# Fitting a nanobody to a tail assembly chaperone

How does a binder grip a surface that is greasy in one place and charged in the next? This site on a tail assembly chaperone pairs a largely nonpolar helical face with a loop bearing lysine and arginine, and a nanobody has to accommodate both.

Target sequence: MGAAEFKLTAPIKRGEDTIEVLELREPTAKDIKVLGFPITGEKRVDAAVVYDYIERLAAIPPSTVDQISASDFIGLMALVLGFFGGAPE

Starting nanobody: QVQLQESGGGLVQAGGSLRLSCAASGSIEDIILLGWYRQAPGKQRELVAVIFGGNLLYADSVKGRFTISRDNAKNTVYLQMDSLRPEDTAVYYCNAITADGYAWAYWGQGTQVTVSS

Here is the predicted structure of the unmutated complex.
């Protein structure tokens, strides 16, 4: 799966710019080394790790990530989980 | 805890259609996202389509051909797959994310979709 786009239902701001679409690049081995995996052994989704992936893959600062609505964050969580495929264990 | 039961997979010729169903049971009040992922042989699992709140998200590769819908009365999510291509061949997994103290991902057992040329 390559890069992915996510249209925000609630636009956010980075400085003077309004962001309506986030573009997330595909993660690399370096990203995994730095951040780890967003799902741990008992199927728990680590929202903090998902947050960190959004920051890193969309190349936006934490002050911008903080503005993402809870609803949009749920959709982004699903998108991030898609990068870490494999049959459920 | 959420249990997911998939159905509707099978073999179909290219250009054909299939409709997948996934019935959710258990702590369904906690579900915040419901949808479908797929995994082709030798590839990573990828998002196909999800519903979260009043919003939909589709993978670019399926936009315009696949439609996700939900029947709240039956706690069932559907994936209508039209204009199927051999590249759509995969095991399709139903997915739910719940919020109950933490976020939890639940997966069905998968249903095989095979699209022949």
């Amino acid at each position: 799966m390559g890069a992915a786009e996510f249209k925000l239902t609630a636009p956010i701001k980075r400085g003077e710019d309004t962001i309506e679409v986030l573009e997330l690049r595909e993660p690399t081995a370096k990203d995994i080394k730095v951040l780890g995996f967003p799902i741990t052994g008992e199927k728990r989704v680590d929202a903090a790790v998902v947050y960190d992936y959004i920051e890193r893959l969309a190349a936006i600062p934490p002050s911008t990530v903080d503005q993402i609505s809870a609803s949009d964050f749920i959709g982004l969580m699903a998108l991030v989980l898609g990068f870490f495929g494999g049959a459920p264990e | 805890q959420v249990q997911l039961q998939e159905s509707g997979g099978g073999l179909v010729q290219a250009g054909g259609s299939l409709r997948l169903s996934c019935a959710a049971s258990g702590s369904i009040e906690d579900i915040i996202l419901l949808g479908w992922y797929r995994q082709a042989p030798g590839k990573q699992r990828e998002l196909v389509a999800v519903i979260f709140g009043g919003n939909l998200l589709y993978a670019d590769s399926v936009k315009g051909r696949f439609t996700i819908s939900r029947d709240n009365a039956k706690n069932t999510v559907y994936l209508q797959m039209d204009s199927l291509r051999p590249e759509d061949t995969a095991v399709y997994y139903c997915n739910a994310i719940t919020a109950d103290g933490y976020a939890w991902a639940y997966w069905g057992q998968g249903t095989q979709v095979t699209v022949s040329s």

Every structure and binding outcome here is predicted, not measured. Numbering runs sequentially along each chain, without an antibody scheme. All changes are in the nanobody's binding loops (CDRs), and they carry forward only when a variant beats the running best.

## Leu33→Phe + Asn55→Lys + Tyr102→Arg

Do these changes reduce predicted binding?

Result: Yes, they reduce it. Originally, Leu33 touches target Ile74 and Ala78, Asn55 hydrogen-bonds to target Ser71, and Tyr102 lies against target Arg44. The variant cannot be placed reliably, so repulsion between the arginines is only one possible cause.

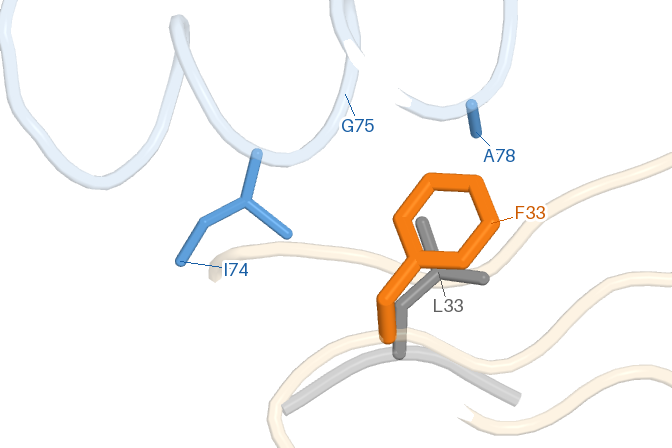
Leu33→Phe overlaid on the earlier pose, with the old side chain gray, the new one orange, and target Ile74, Gly75 and Ala78 blue. Dashes in these pictures mark polar contacts in a single prediction; a bond that most other predictions lack is treated as absent in the text.

## Leu33→Phe + Ile97→Phe + Ala105→Glu

Is this variant predicted to bind worse than the running best?

Result: Yes, worse. In CDR3, Ile97 normally meets target Met77, while Ala105 bonds backbone to backbone with target Lys43. Two added rings may crowd the helix, but no dependable pose emerges to show it.

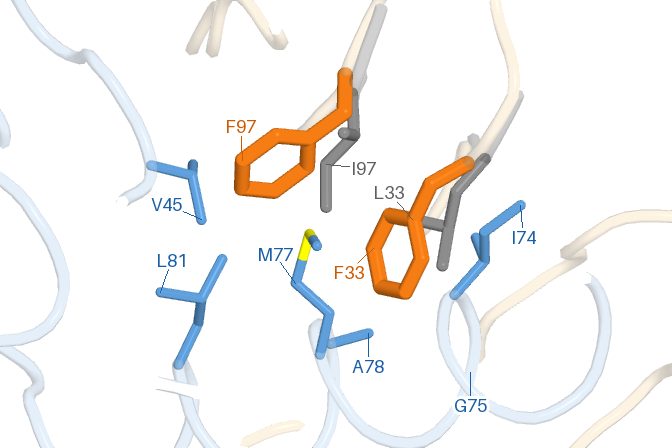
Leu33→Phe + Ile97→Phe overlaid on the earlier pose, near target Ile74, Met77 and Ala78.

## Tyr102→His + Ala105→Lys

Would this pair be expected to raise or lower binding?

Result: Lower it, most likely. The original residues contact target Arg44 and Lys43, where another positive charge may be unwelcome. The new contacts are too uncertain to describe.

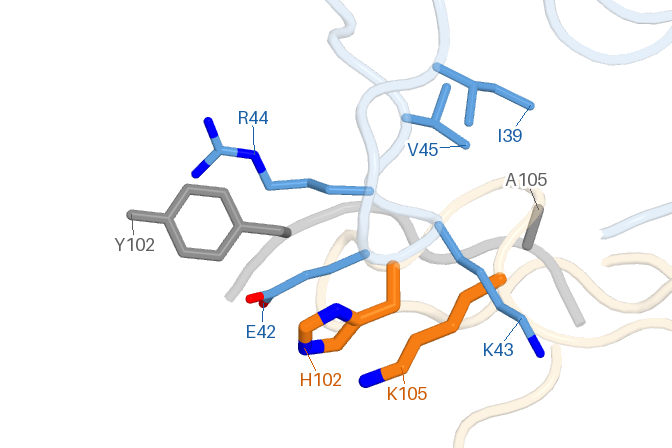
Tyr102→His + Ala105→Lys overlaid on the earlier pose, near target Lys43 and Arg44.

## Ala103→Ile

Is Ala103→Ile expected to keep, gain or lose binding?

Result: It is likely to gain binding, and becomes the running best. This CDR3 position retains its backbone hydrogen bond to target Val45 and still touches target Val45 and Met77. The larger, branched side chain probably fills the space between those greasy partners better.

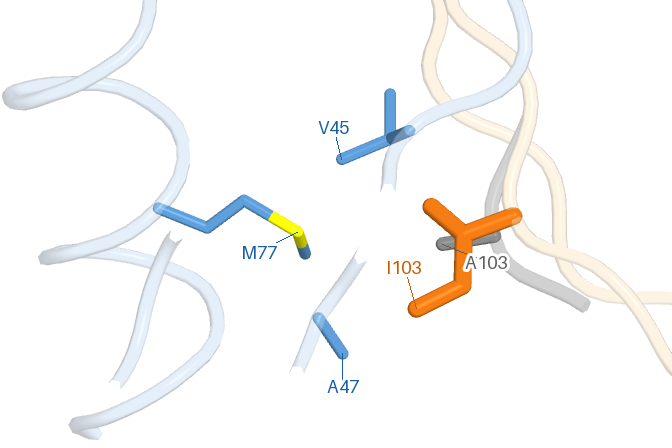
Ala103→Ile beside target Val45, Ala47 and Met77.

## Phe52→Tyr + Trp104→Tyr

What are these two tyrosines likely to do to binding?

Result: Enhance it, by prediction, so both carry forward. In CDR2, Tyr52 keeps target Ile74 and Gly75 but loses Phe6 and Ser71. In CDR3, Tyr104 keeps target Lys43 and Arg44 but loses Glu42. These contacts do not explain the gain.

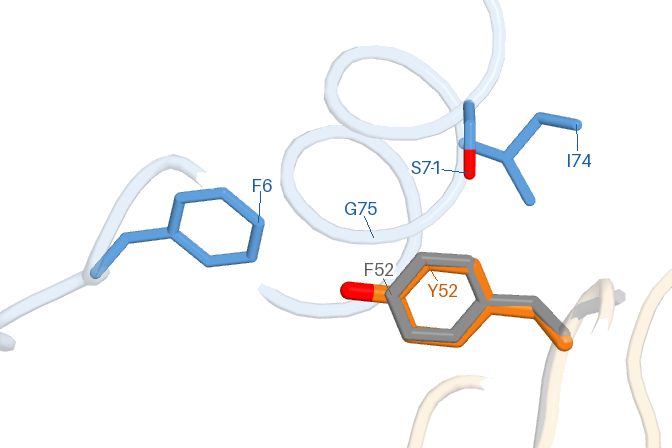
Phe52→Tyr beside target Phe6, Ser71, Ile74 and Gly75.

## Ile32→Leu + Ile97→Leu + Tyr104→Leu

Up, down or flat: where do these leucines take predicted binding?

Result: Flat, so none is kept. Leu97 reaches target Leu81 as well as Met77. Leu32 in CDR1 still touches target Ile74, and Leu104 still lies along target Lys43 and Arg44, suggesting that a ring is unnecessary there.

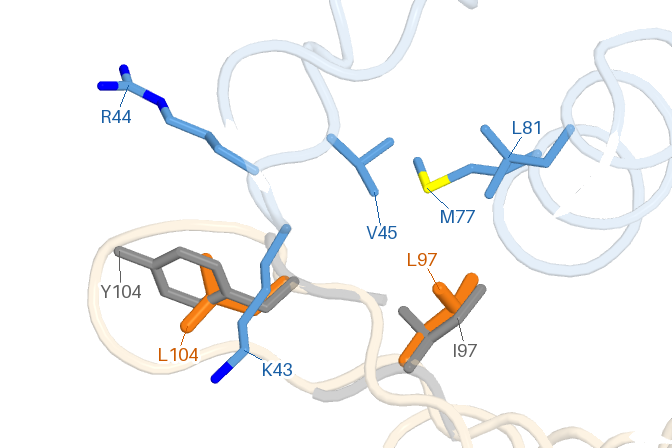
Ile97→Leu + Tyr104→Leu beside target Lys43, Arg44, Met77 and Leu81.

## Ile97→Leu + Tyr102→Glu + Tyr104→Leu

Does this combination reduce predicted binding?

Result: No, it increases it, and all three changes carry forward. The leucines make the same contacts as in the previous variant, while Glu102 replaces tyrosine's packing against target Arg44 with a salt bridge. That charge pairing is the probable cause, although this variant also differs from the previous one in retaining Ile32.

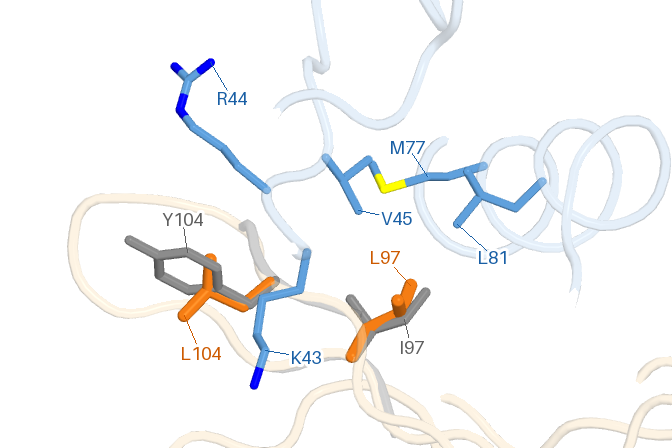
Ile97→Leu + Tyr104→Leu with target Lys43, Arg44, Met77 and Leu81.

## Tyr52→Glu

Is Tyr52→Glu predicted to bind worse than the running best?

Result: Yes, far worse. Glu52 gains a hydrogen bond to target Ser71 and keeps Ile74, but leaves Gly75. Elsewhere, contacts from Val50 to target Ala78 and from Leu97 to target Leu81 disappear. A hydrogen bond probably cannot repay the cost of replacing a ring with a charge against a nonpolar helix.

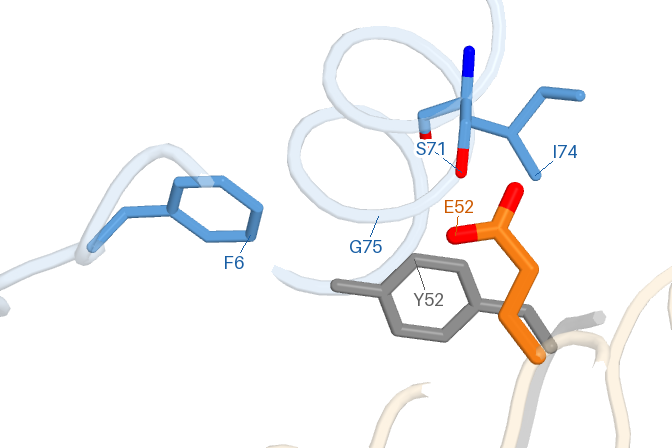
Tyr52→Glu beside target Ser71, Ile74 and Gly75.

## Val50→Thr + Tyr52→Asp + Leu97→Phe

Would these changes be expected to raise or lower binding?

Result: Lower it sharply, most likely. Thr50 only grazes target Ala78, where valine rested, and Asp52 makes no lasting contact. Phe97 adds target Val45 and Ala78 to its partners. Lost nonpolar packing in CDR2 is a plausible cause, but no change is isolated.

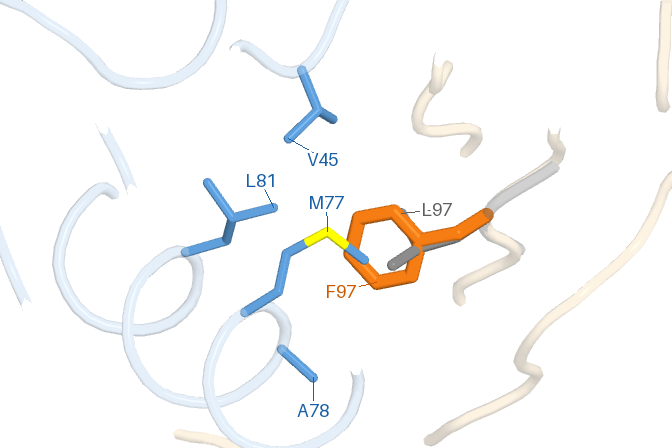
Leu97→Phe beside target Val45, Met77, Ala78 and Leu81.

## Ile103→Tyr

Should we expect Ile103→Tyr to keep, gain or lose binding?

Result: It is likely to keep it, so Ile103 stays. Tyrosine preserves isoleucine's contacts and adds target Ala47, while Leu97 slips off target Leu81. The position seems to have room for a ring without rewarding it.

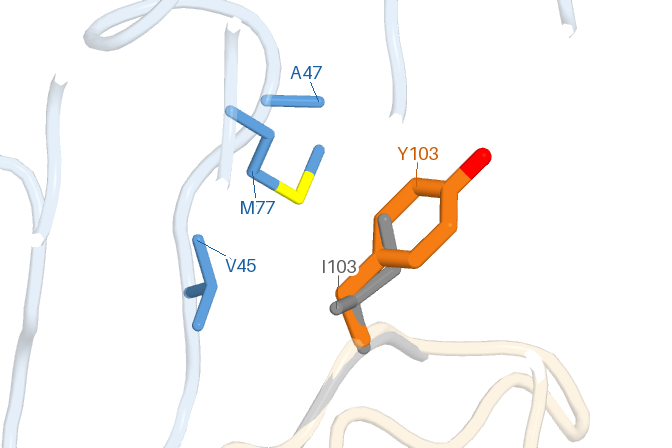
Ile103→Tyr beside target Val45, Ala47 and Met77.

## Val50→Glu

What is Val50→Glu likely to do to binding?

Result: Greatly diminish it, by prediction. This CDR2 residue shifts from target Ala78 to Gly75. Tyr52 trades target Ile74 for Phe6, Leu47 loses target Ala78, and Leu97 loses target Leu81. A carboxylate is costly to remove from water and apparently unsettles packing along the helix.

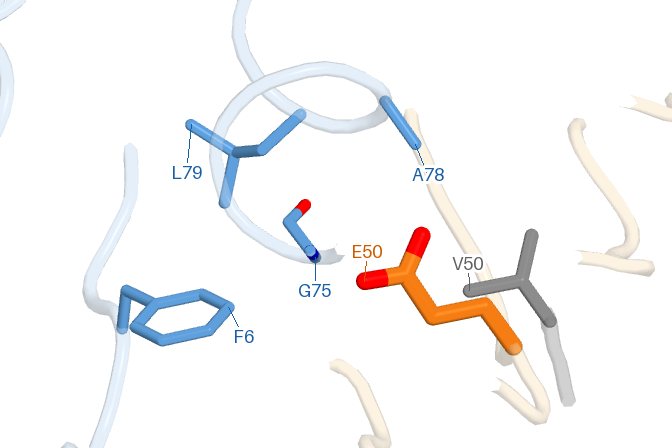
Val50→Glu beside target Gly75, Ala78 and Leu79.

## Leu97→Ile + Ile103→Ala + Leu104→Trp

Up, down or flat: how does restoring these starting residues affect predicted binding?

Result: Far down. Ile97 no longer reaches target Leu81, and Ala103 loses target Met77, while Trp104 keeps leucine's partners. The drop fits the earlier benefit of Ile103, though all three changes may contribute.

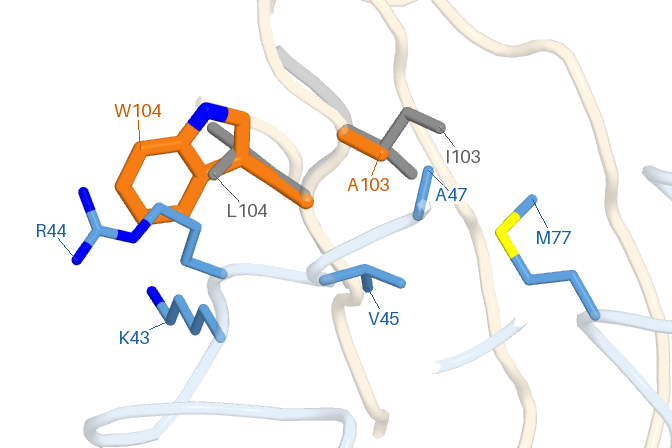
Ile103→Ala + Leu104→Trp beside target Lys43, Arg44, Val45 and Met77.

## Tyr52→Phe + Ile103→Leu

Does this pair reduce predicted binding?

Result: Yes, it reduces it. Both positions keep their partners, with Phe52 adding target Phe6 and Ser71 and Leu103 adding target Ala47. The contacts leave the loss unexplained: touching more residues need not mean fitting better.

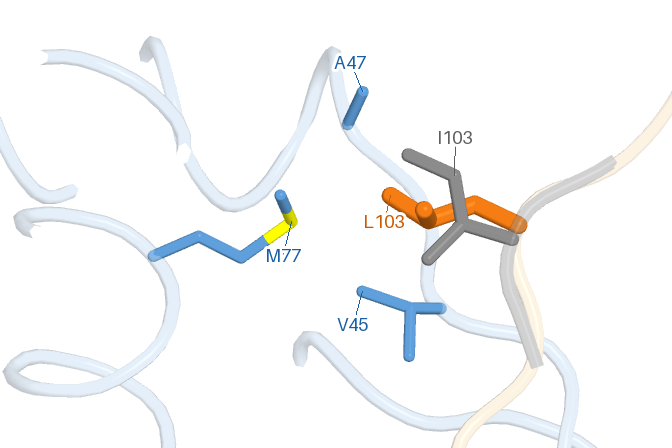
Ile103→Leu beside target Val45, Ala47 and Met77.

## Leu33→Tyr + Asn55→Tyr + Tyr106→Glu

Is this variant predicted to bind worse than the running best?

Result: Yes, far worse. The replaced residues contact target Ile74, Ser71 and Lys43, respectively, and the variant finds no trustworthy pose. Each variant with a ring at position 33 has fared badly, but always alongside other changes.

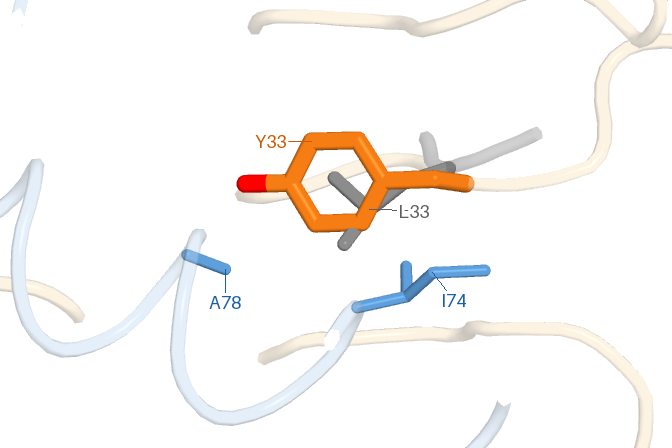
Leu33→Tyr overlaid on the earlier pose, near target Ile74 and Ala78.

## Ile32→Leu + Leu104→Glu + Ala105→Phe

Would this trio be expected to raise or lower binding?

Result: Lower it, most likely. Leu32 keeps target Ile74, and Phe105 adds target Val45 and Leu81, while Val50 leaves target Ala78. Glu104 touches target Lys43 but loses Arg44 and forms no salt bridge. The cause is uncertain, but nearby opposite charges evidently need not pair.

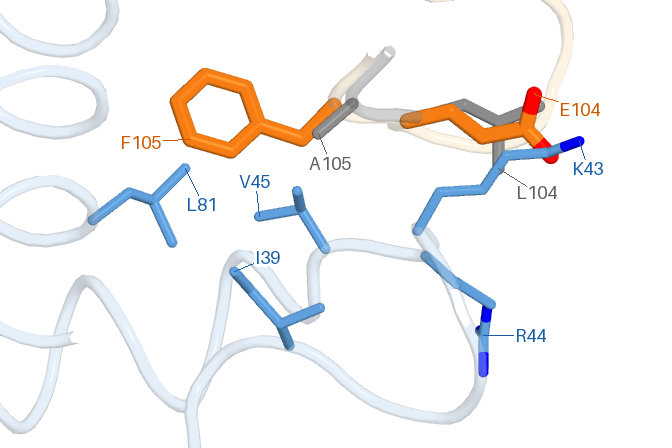
Leu104→Glu + Ala105→Phe beside target Lys43, Arg44, Val45 and Leu81.

## Ala105→Gln

Is Ala105→Gln expected to keep, gain or lose binding?

Result: It is likely to keep it, and is not adopted. The hydrogen bond to target Lys43 survives, although Val50 leaves target Ala78. That bond joins backbones, which may explain the tolerance for glutamine.

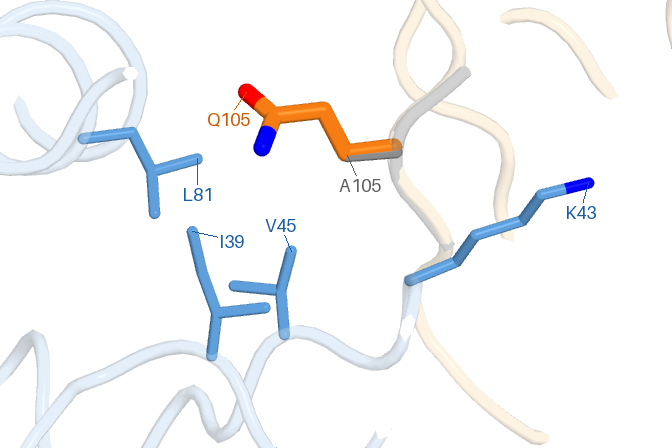
Ala105→Gln beside target Lys43, Val45 and Leu81.

## Asp30→Ser + Leu56→Thr + Ala105→Ser

What are these changes likely to do to binding?

Result: Enhance it, by prediction, so all three carry forward. Positions 30 and 56 make no stable target contact before or after, and Ser105 keeps the backbone bond to target Lys43. In the framework, Gln44 gains a hydrogen bond to target Phe83's backbone and touches Gly85, while Trp107 meets target Gly86. Val50 leaves target Ala78. The benefit may be indirect, and no single change can claim it.

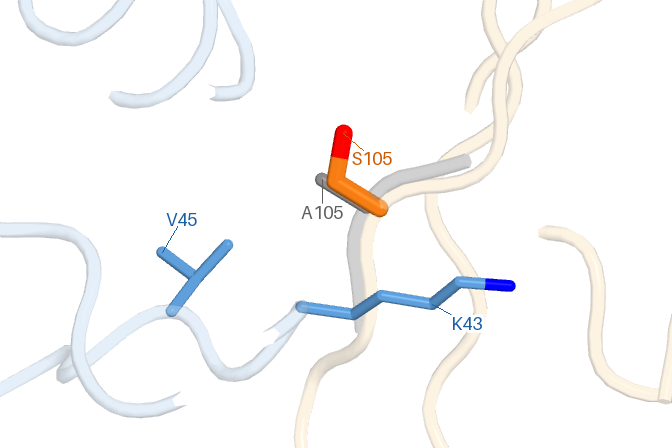
Ala105→Ser beside target Lys43 and Val45.

## Ile31→Met + Asn55→Gly + Ala99→Gly

Up, down or flat: where does predicted binding go?

Result: Far down. Positions 31 and 99 have no lasting target partner either way, but Gly55 in CDR2 gives up the hydrogen bond to target Ser71. Other nanobody contacts with target Ser71, Ile74 and Gly85 also vanish. The missing bond and more flexible loops could both matter.

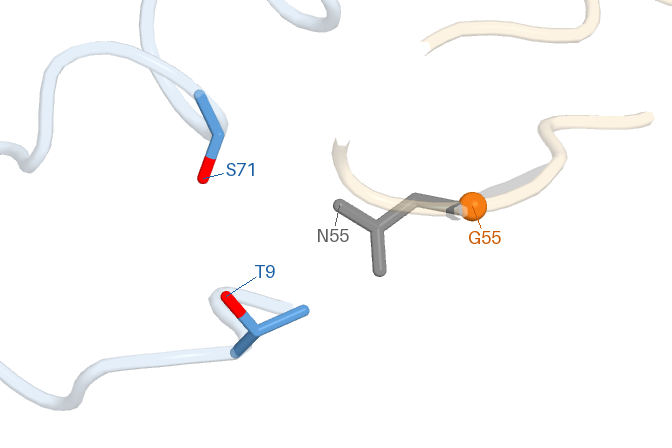
Asn55→Gly beside target Thr9 and Ser71.

## Ile31→Met + Ile32→Leu + Asn55→Gly

Does this set reduce predicted binding?

Result: Yes, greatly. Leu32 holds on to target Ile74, but the bond to target Ser71 disappears again, as do Gln44's contacts with target Phe83 and Gly85. Losing Asn55 is the likeliest shared cause, though both variants also carry Met31.

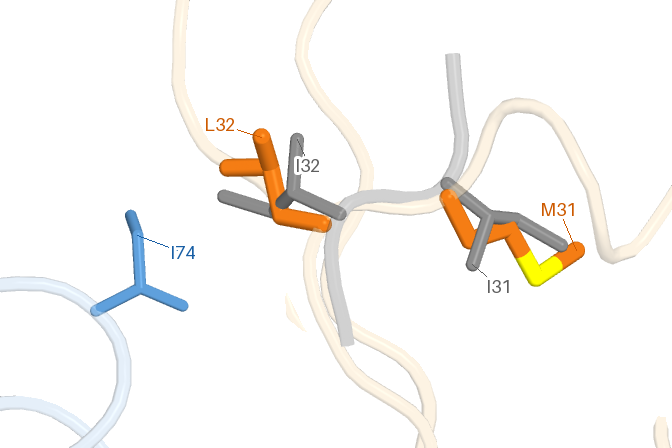
Ile31→Met + Ile32→Leu with target Ile74.

## What this target wants

The overall best design carries Asp30→Ser + Phe52→Tyr + Leu56→Thr + Ile97→Leu + Tyr102→Glu + Ala103→Ile + Trp104→Leu + Ala105→Ser. It is predicted to bind far better than the start, with a confidently modelled interface.

Final nanobody: QVQLQESGGGLVQAGGSLRLSCAASGSIESIILLGWYRQAPGKQRELVAVIYGGNTLYADSVKGRFTISRDNAKNTVYLQMDSLRPEDTAVYYCNALTADGEILSYWGQGTQVTVSS

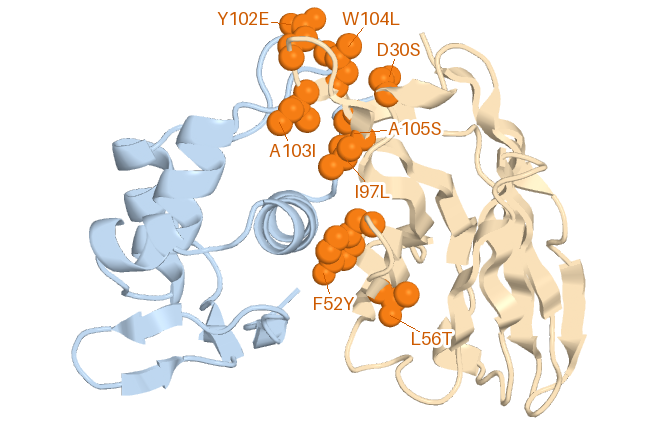
The final complex, with the target pale blue, the nanobody pale orange, and side chains that differ from the start as orange spheres.

Against the target's helical face, the predictions favor nonpolar side chains at nanobody positions 32, 33, 47, 50 and 97, tyrosine at 52, and Asn55 to hydrogen-bond with target Ser71. Framework Tyr37 and Gln44 add bonds to the target's backbone.

Along the charged loop, they favor backbone pairing through nanobody positions 103 and 105, with a substantial hydrophobic side chain such as isoleucine at 103 and a small or neutral polar one at 105. Leu104 lies along target Lys43 and Arg44, while Glu102 pairs with that arginine's charge.

They argue most clearly against acidic residues at nanobody positions 50 and 52. Rings at 33 and replacements for Asn55 also look unfavorable, though that evidence comes only from combined changes.